# A minibinder against a Paracoccaceae phospholipase D

## The starting design and its pose

The starting design is a 73-residue minibinder set against a phospholipase D from Paracoccaceae. All structures and binding effects described here are computed estimates, which experiments would have to confirm.

Target sequence: MADPVFGVTDAGAALVPDETYGDVARGMIGRARGCCLATLFIVDLDPAGDTDLRVDGLVQEMAAAAWRGVDARLIVGGSRVNGDILDMARLARARARSLGLPCRMVATTEQISNHSKVLVADGVTLLGSHNWSHGALTGQRQDSVAITSAAFAAYQLSRFAAQWATAGAEGFDVPD

Starting binder sequence: GPENITLDQLAEIIELLKEHFKDDPKGQKILAKAEKKLAKKMKKGSNPLGVVLRLRYKFPNDPKVKEILKEYS

A model of the two together, with the target as the first chain:
């Protein structure tokens, strides 16, 4: 059995359950000064029934961070075999880019999936089950944790950098 | 921006674009899909943002689409 690759002993940890995620994520993004980096499997901008645009609001908040001069970037999952997931990722990427938020896609096969749901803003990492979807931001039972630790955030930044580089490589980025 | 467009405004936009693309079978097919999605969104009361975004990326270089959607940028 492999040991954990990375761990911290003195991190702050706050549970972010259910519908509280949206406000927590928005606050993290709004307060960001150095970086605001997200890797999301699902960013669903075309939900049935979402009249308050909660998901688009998070994308807009990241774009606002980019306009403030924060290193703000978005990776969306995508899929080369699931057309609905690919379409959803294409919409999210198009929206982010139109707002001035750098965005890449890691569209993989069903055997290899970028299923992460991670937001890093400065020294805080938010990770867990929440996709950026109407259901996750409203009535679904979801759990995420906000980890306050510079060391944990730095490790997550290195993982983001590797994924960002992969998303730029031949065979992963999907044309518009 | 496009997040503020109403369902009624999008219906008007689609009708304008159907006239603009009346002699373009590819454009007609794209607009038929957009109209079908709009009808579903009207039934459920959901936001039209995804339909607007798809129109932009399906017609990225069409001057009329750019002009019509510029008001909502």
């Amino acid at each position: 059995m492999a040991d954990p690759v990375f761990g911290v002993t003195d991190a702050g940890a706050a549970l972010v359950p259910d519908e509280t995620y949206g406000d927590v994520a928005r606050g993290m993004i709004g307060r960001a000064r150095g970086c605001c980096l997200a890797t999301l499997f699902i960013v669903d901008l075309d939900p049935a029934g979402d009249t308050d645009l909660r998901v688009d609001g998070l994308v807009q908040e990241m774009a606002a961070a980019a306009w403030r001069g924060v290193d703000a970037r978005l990776i969306v999952g995508g899929s080369r075999v699931n057309g609905d997931i690919l379409d959803m990722a294409r919409l999210a990427r198009a929206r982010a880019r139109s707002l001035g938020l750098p965005c890449r896609m890691v569209a993989t096969t069903e055997q290899i999936s970028n299923h992460s749901k991670v937001l890093v803003a400065d020294g805080v990492t938010l990770l867990g089950s929440h996709n950026w979807s109407h259901g996750a931001l409203t009535g679904q039972r979801q759990d995420s944790v906000a980890i306050t630790s510079a060391a944990f955030a730095a490790y997550q930044l290195s993982r983001f950098a590797a994924q960002w580089a992969t998303a730029g490589a031949e065979g992963f980025d999907v044309p518009d | 921006g496009p997040e503020n467009i109403t369902l009624d405004q999008l219906a008007e936009i689609i009708e304008l674009l159907k006239e603009h693309f009346k002699d373009d079978p590819k454009g007609q097919k794209i607009l038929a899909k957009a109209e079908k999605k709009l009808a579903k969104k009207m039934k459920k009361g959901s936001n039209p943002l995804g339909v607007v975004l798809r129109l932009r990326y399906k017609f990225p270089n069409d001057p009329k689409v750019k002009e019509i959607l510029k008001e909502y940028s």

The binder spans an acidic target loop and the neighbouring helices. Its K41, on helix 2, forms a salt bridge with target D46, and its R54, on helix 3, pairs with D46 and D87. Binder N47 and L49 rest on target L53, while binder L53 lies against R95 and Y57 against L91. Near the binder's N-terminus, E3 pairs with R95 but sits close to the like-charged D56.

Each mutant is made from, and compared with, the best design so far, called the baseline.

## The end of helix 3

P60K, in the loop after helix 3, is predicted to strengthen binding and joins the baseline. The proline has no steady target contact, whereas the lysine grazes the acidic D176. Binder K37, K41 and Y57 also gain contacts, so the benefit may lie partly in a small shift of pose.

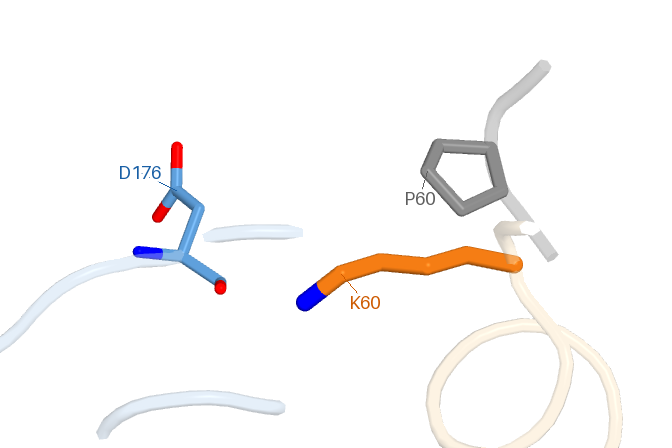
P60K beside target D176, with the old side chain in gray, the new one in orange and target residues in blue. Each close-up shows one of several predicted models, with close polar atoms joined by dashes; some don't hold up in repeat predictions, and the text doesn't count them.

The helix 3 substitution Y57Q ranks lower and is dropped. The tyrosine lies across target R90, A94 and D176, but glutamine only brushes A94. A flexible amide probably cannot cover this patch as a flat ring does.

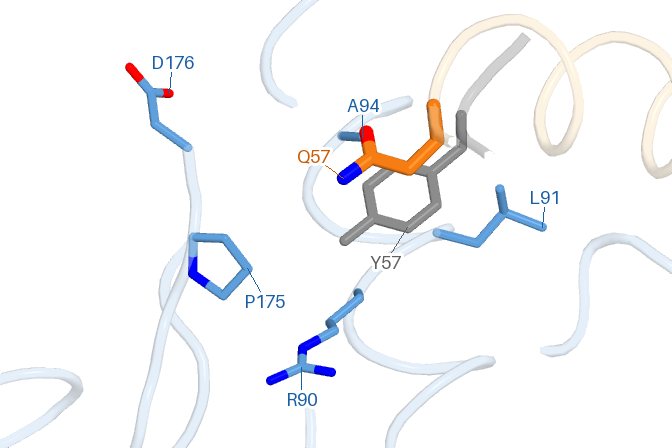
Y57Q with target R90, L91, A94 and D176.

## The binder's loops and the acidic target loop

Together, L16K in helix 1 and N47H in the loop before helix 3 rank higher, and both are kept. Position 16 makes no steady target contact with either residue. The histidine retains asparagine's backbone hydrogen bond to target D50 and its packing on target L53. Binder L53 gains contact with L91, but the contacts do not reveal which substitution helps.

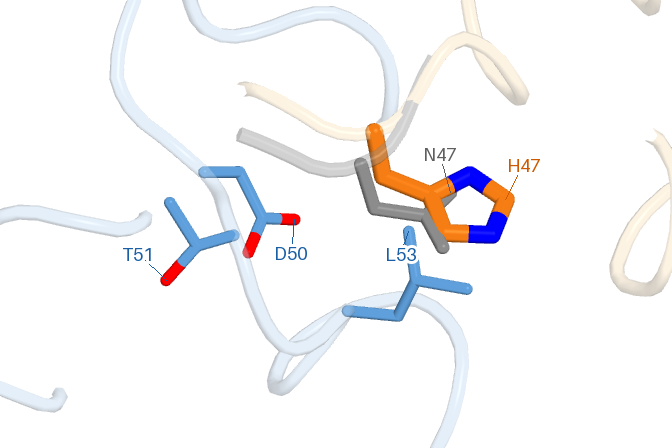
N47H with target D50, T51 and L53.

Predicted binding weakens sharply with the N-terminal pair P2T and E3Y, which is discarded. Neither new residue holds the target, so P2's light touch on R95 and E3's salt bridge to it both vanish. Binder L49 and L53 also lose packing on D56 and L91, respectively. The two substitutions cannot be judged separately.

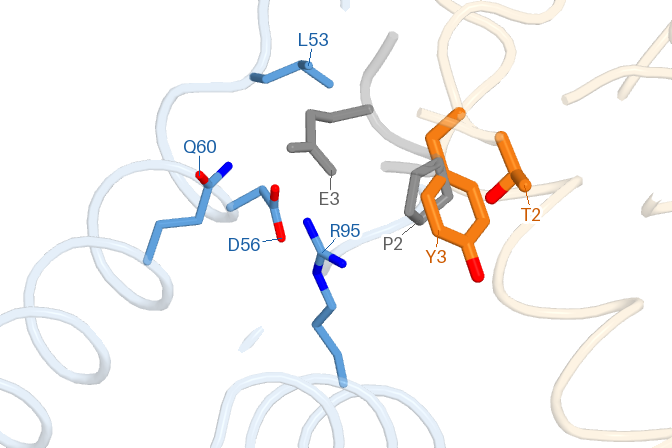
E3Y and P2T with target L53, D56, Q60 and R95.

K41A, in helix 2, ranks below the baseline and is not retained. The lysine pairs with target D46 and donates a hydrogen bond to the backbone of P47, and alanine can do neither. Binder K37 also loses its bond to the D46 backbone. This stretch of loop appears to need a long, positively charged partner.

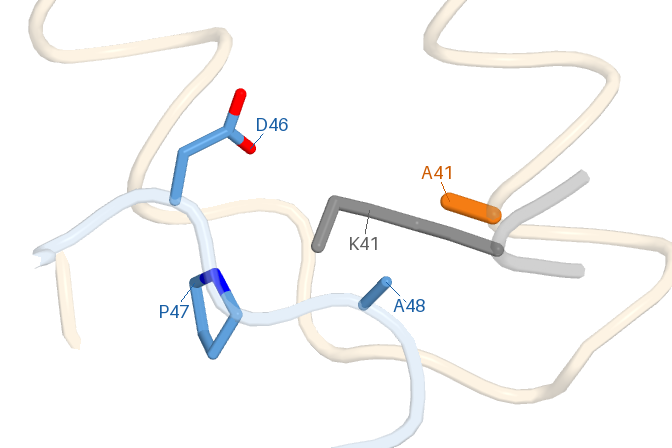
K41A with target D46, P47 and A48.

## The face of helix 3

Y57F leaves predicted binding about the same, and the baseline keeps tyrosine. Phenylalanine covers the same target residues, R90, A94 and D176, although binder K37 loses a hydrogen bond. Read alongside Y57Q, this suggests that the ring matters more than the hydroxyl.

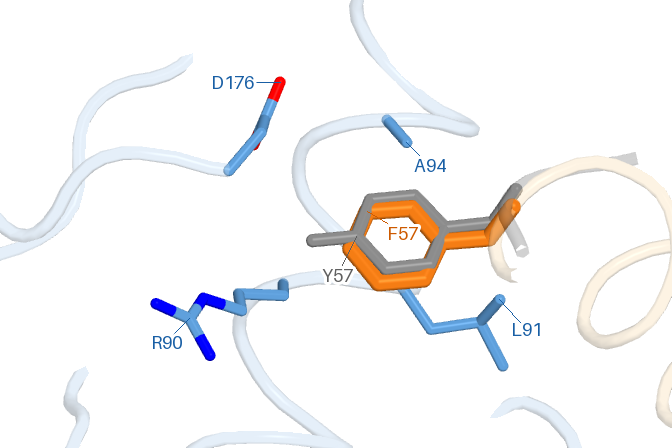
Y57F with target R90, L91, A94 and D176.

The combination of K44S, G50Q and R56H ranks far lower and is set aside. At the end of helix 2, S44 skims target G49 where the lysine skimmed A48. In helix 3, H56 withdraws from the like-charged R95, and Q50 presses on D46 and L91, which glycine only approaches. Binder K37, K41 and S46 each lose a hydrogen bond to the target loop's backbone, though S46 finds another. Crowding at position 50 is one possible cause.

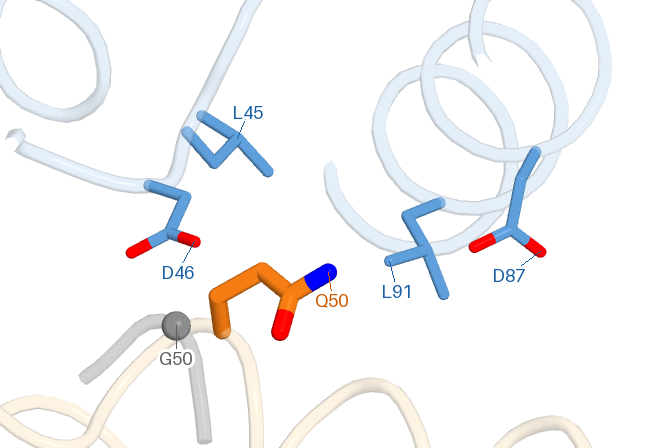
G50Q with target L45, D46, D87 and L91.

On its own, G50S is predicted to weaken binding greatly, so glycine stays. The serine contacts target D46, while binder K37 and H47 lose their hydrogen bonds to the backbone of D46 and D50. Helix 3 seems to lie so close to the loop that even a small side chain disturbs the fit.

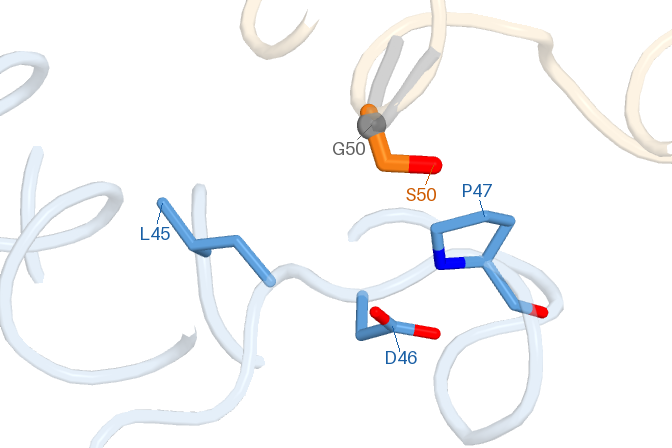
G50S with target L45, D46 and P47.

A mutant carrying E3R and L53Y falls far down the ranking and is rejected. R3 merely grazes target Q60, giving up the salt bridge to R95. Y53 hydrogen-bonds to D56 and R95 but abandons the leucine's contacts with L45 and L91. New polar bonds may be poor compensation for hydrophobic packing, although the charge reversal could also contribute.

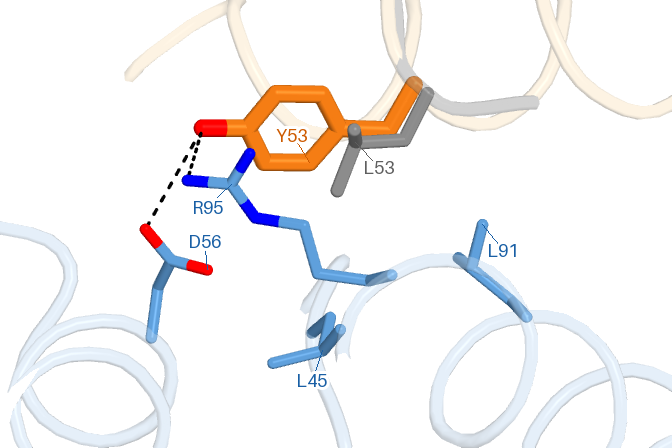
L53Y with target L45, D56, L91 and R95.

## Helix 2 and the leucine patch

K41R is predicted to strengthen binding substantially and enters the baseline. Arginine preserves the salt bridge to target D46 and the hydrogen bond to the P47 backbone, and the backbone of binder V51 now bonds to D46 too. The guanidinium group, with its greater reach and extra donors, may seat the loop more snugly.

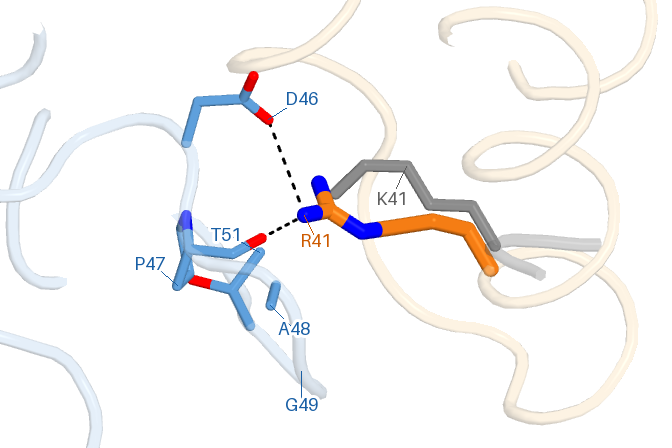
K41R with target D46, P47, A48, G49 and T51.

With binder L53D, the design ranks much lower, and leucine is retained. No reliable pose emerges for this mutant. The leucine sits among target L45, L91 and R95, and burying a carboxylate beside two leucines is probably costly even with an arginine nearby.

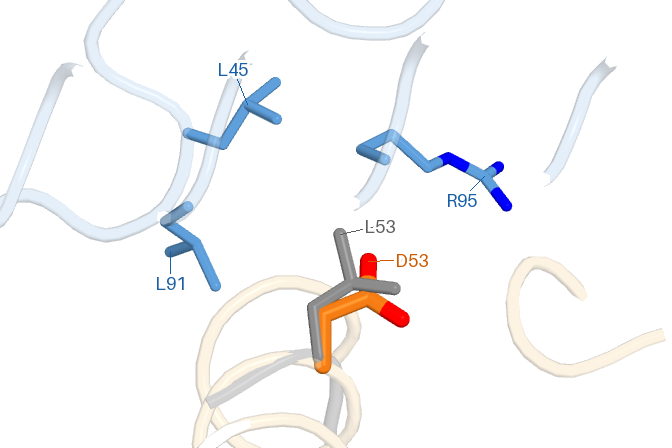
L53D, overlaid on the earlier design's pose, with target L45, L91 and R95.

Shortening two side chains through E3D and L53V brings a large predicted loss of binding, and neither is kept. The aspartate only brushes target Q60 and R95, forming no salt bridge. Valine still meets L91 and R95 but no longer reaches L45, and binder R56 loses a hydrogen bond to S98. An underfilled hydrophobic patch is a plausible, though not isolated, cause.

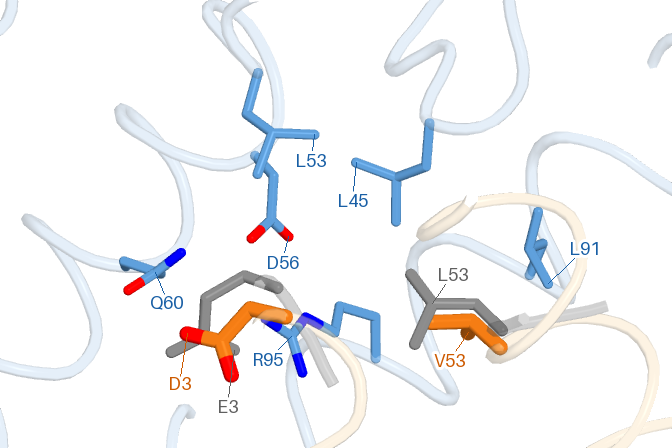
E3D and L53V with target L45, D56, L91 and R95.

## Charges around the interface

The three loop substitutions E3V, S46Q and K60R rank higher together and are carried forward. V3 gives up the salt bridge to target R95 but also removes a negative charge from beside D56. Q46 keeps serine's hydrogen bond and packing with D50, though not its bond to the T51 backbone, and R60 grazes D176 as lysine does.

Elsewhere, binder K44 gains a salt bridge to D50 and Y57 a hydrogen bond to D176, while R41 trades its D46 salt bridge for packing on T51. No single substitution can be credited, but the E3 salt bridge appears dispensable in this setting.

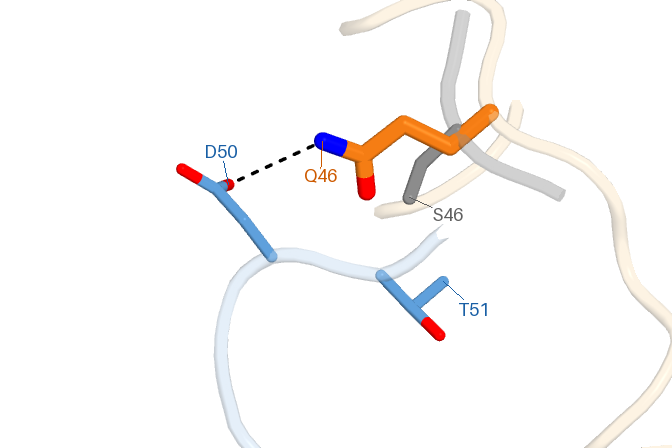
S46Q with target D50 and T51.

Reversing a helix 2 charge with K37E is predicted to weaken binding severely, and the baseline stands. The lysine pairs with target D46 and hydrogen-bonds to the backbone of D46 and P47. The mutant cannot be placed with confidence, plausibly because glutamate repels D46 and cannot donate those bonds.

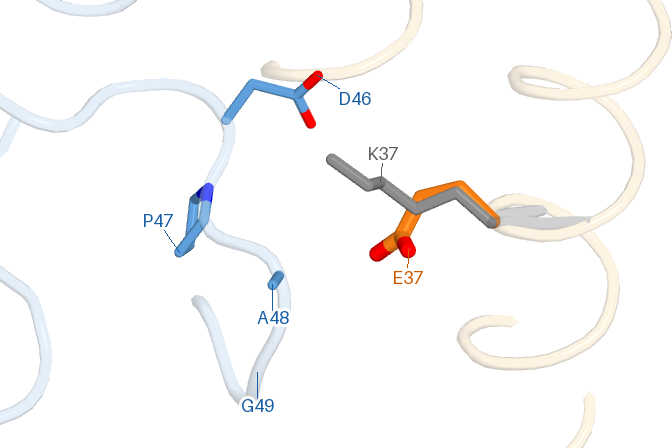
K37E, overlaid on the earlier design's pose, with target D46, P47, A48 and G49.

K44E with L53F ranks far lower and is not adopted. The pose is uncertain, so only the old contacts offer clues. Glutamate would face target D50, the lysine's salt-bridge partner, and phenylalanine may be too bulky for the leucine's place against L45 and R95.

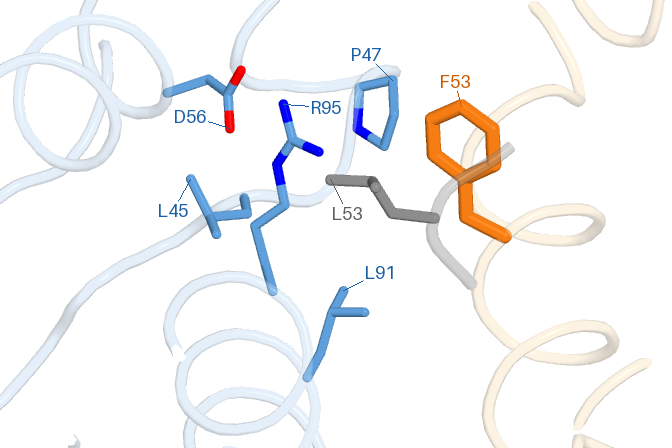
L53F with target L45, D56, L91 and R95.

## Contacts along helices 2 and 3

Combining K37N, L53I and Y57I greatly weakens predicted binding, and the baseline is unchanged. There is no dependable pose to inspect. Asparagine lacks the charge that pairs with target D46, isoleucine at 53 alters the shape presented to L45 and R95, and isoleucine at 57 removes the ring covering R90, L91, A94 and D176. Any of these could contribute.

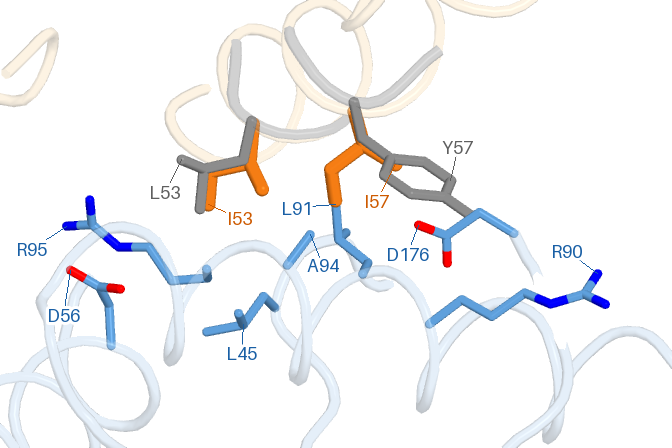
Y57I and L53I, overlaid on the earlier design's pose, with target L45, R90, L91, A94, R95 and D176.

G50V, R54N and R56H, all in helix 3, together rank far below the baseline and are left out. The binder's placement is again unresolved. Valine adds bulk where glycine nearly meets target L45 and D46, and the other substitutions remove the arginines that pair with D46 and hydrogen-bond to S98. G50S makes crowding a likely factor, but the arginines' share is unknown.

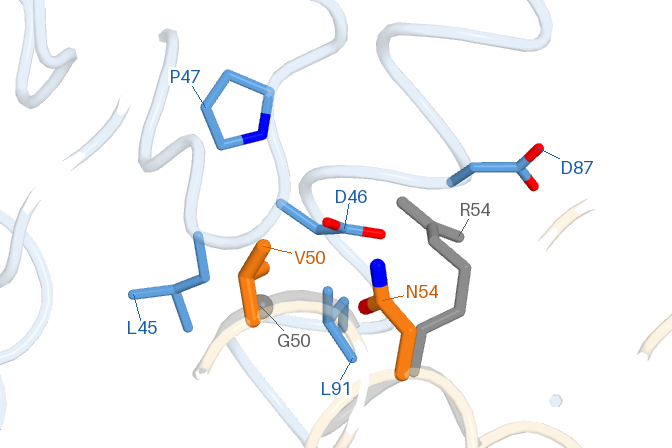
R54N and G50V, overlaid on the earlier design's pose, with target L45, D46, P47, D87 and L91.

## What the target asks of a binder

The best design carries E3V, L16K, K41R, S46Q, N47H and P60R. It ranks far above the starting design, and its interface is predicted with confidence.

Final binder sequence: GPVNITLDQLAEIIEKLKEHFKDDPKGQKILAKAEKKLAKRMKKGQHPLGVVLRLRYKFRNDPKVKEILKEYS

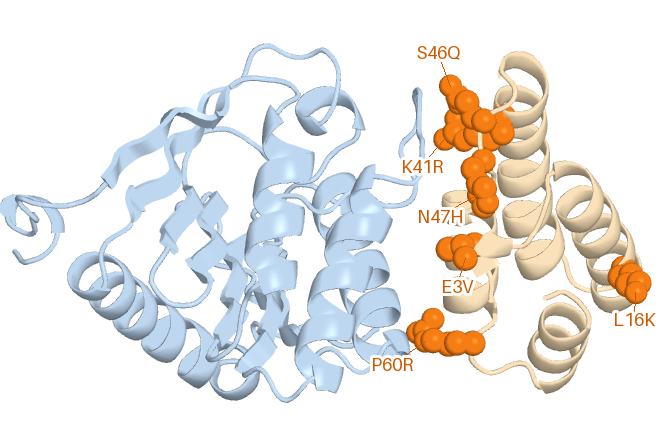
The final complex, with the target in pale blue, the binder in pale orange and side chains that differ from the start as orange spheres.

The predictions favor long, positive side chains around the target's acidic loop. Binder K37 and R54 pair with D46, K44 pairs with D50, and position 41, where arginine outranks lysine and alanine, bonds to the loop's backbone. Support is most direct at 37 and 41, since 44 and 54 change only in combinations.

On helix 3, the predictions favor glycine at 50 for a close approach, leucine at 53 against target L45 and R95, and an aromatic ring at 57 over R90, A94 and D176. A basic residue at 60 also appears useful. The features to avoid are acidic residues facing target D46 or D50, a side chain at 50, a short side chain at 41, a charge or altered shape at 53, and loss of the ring at 57.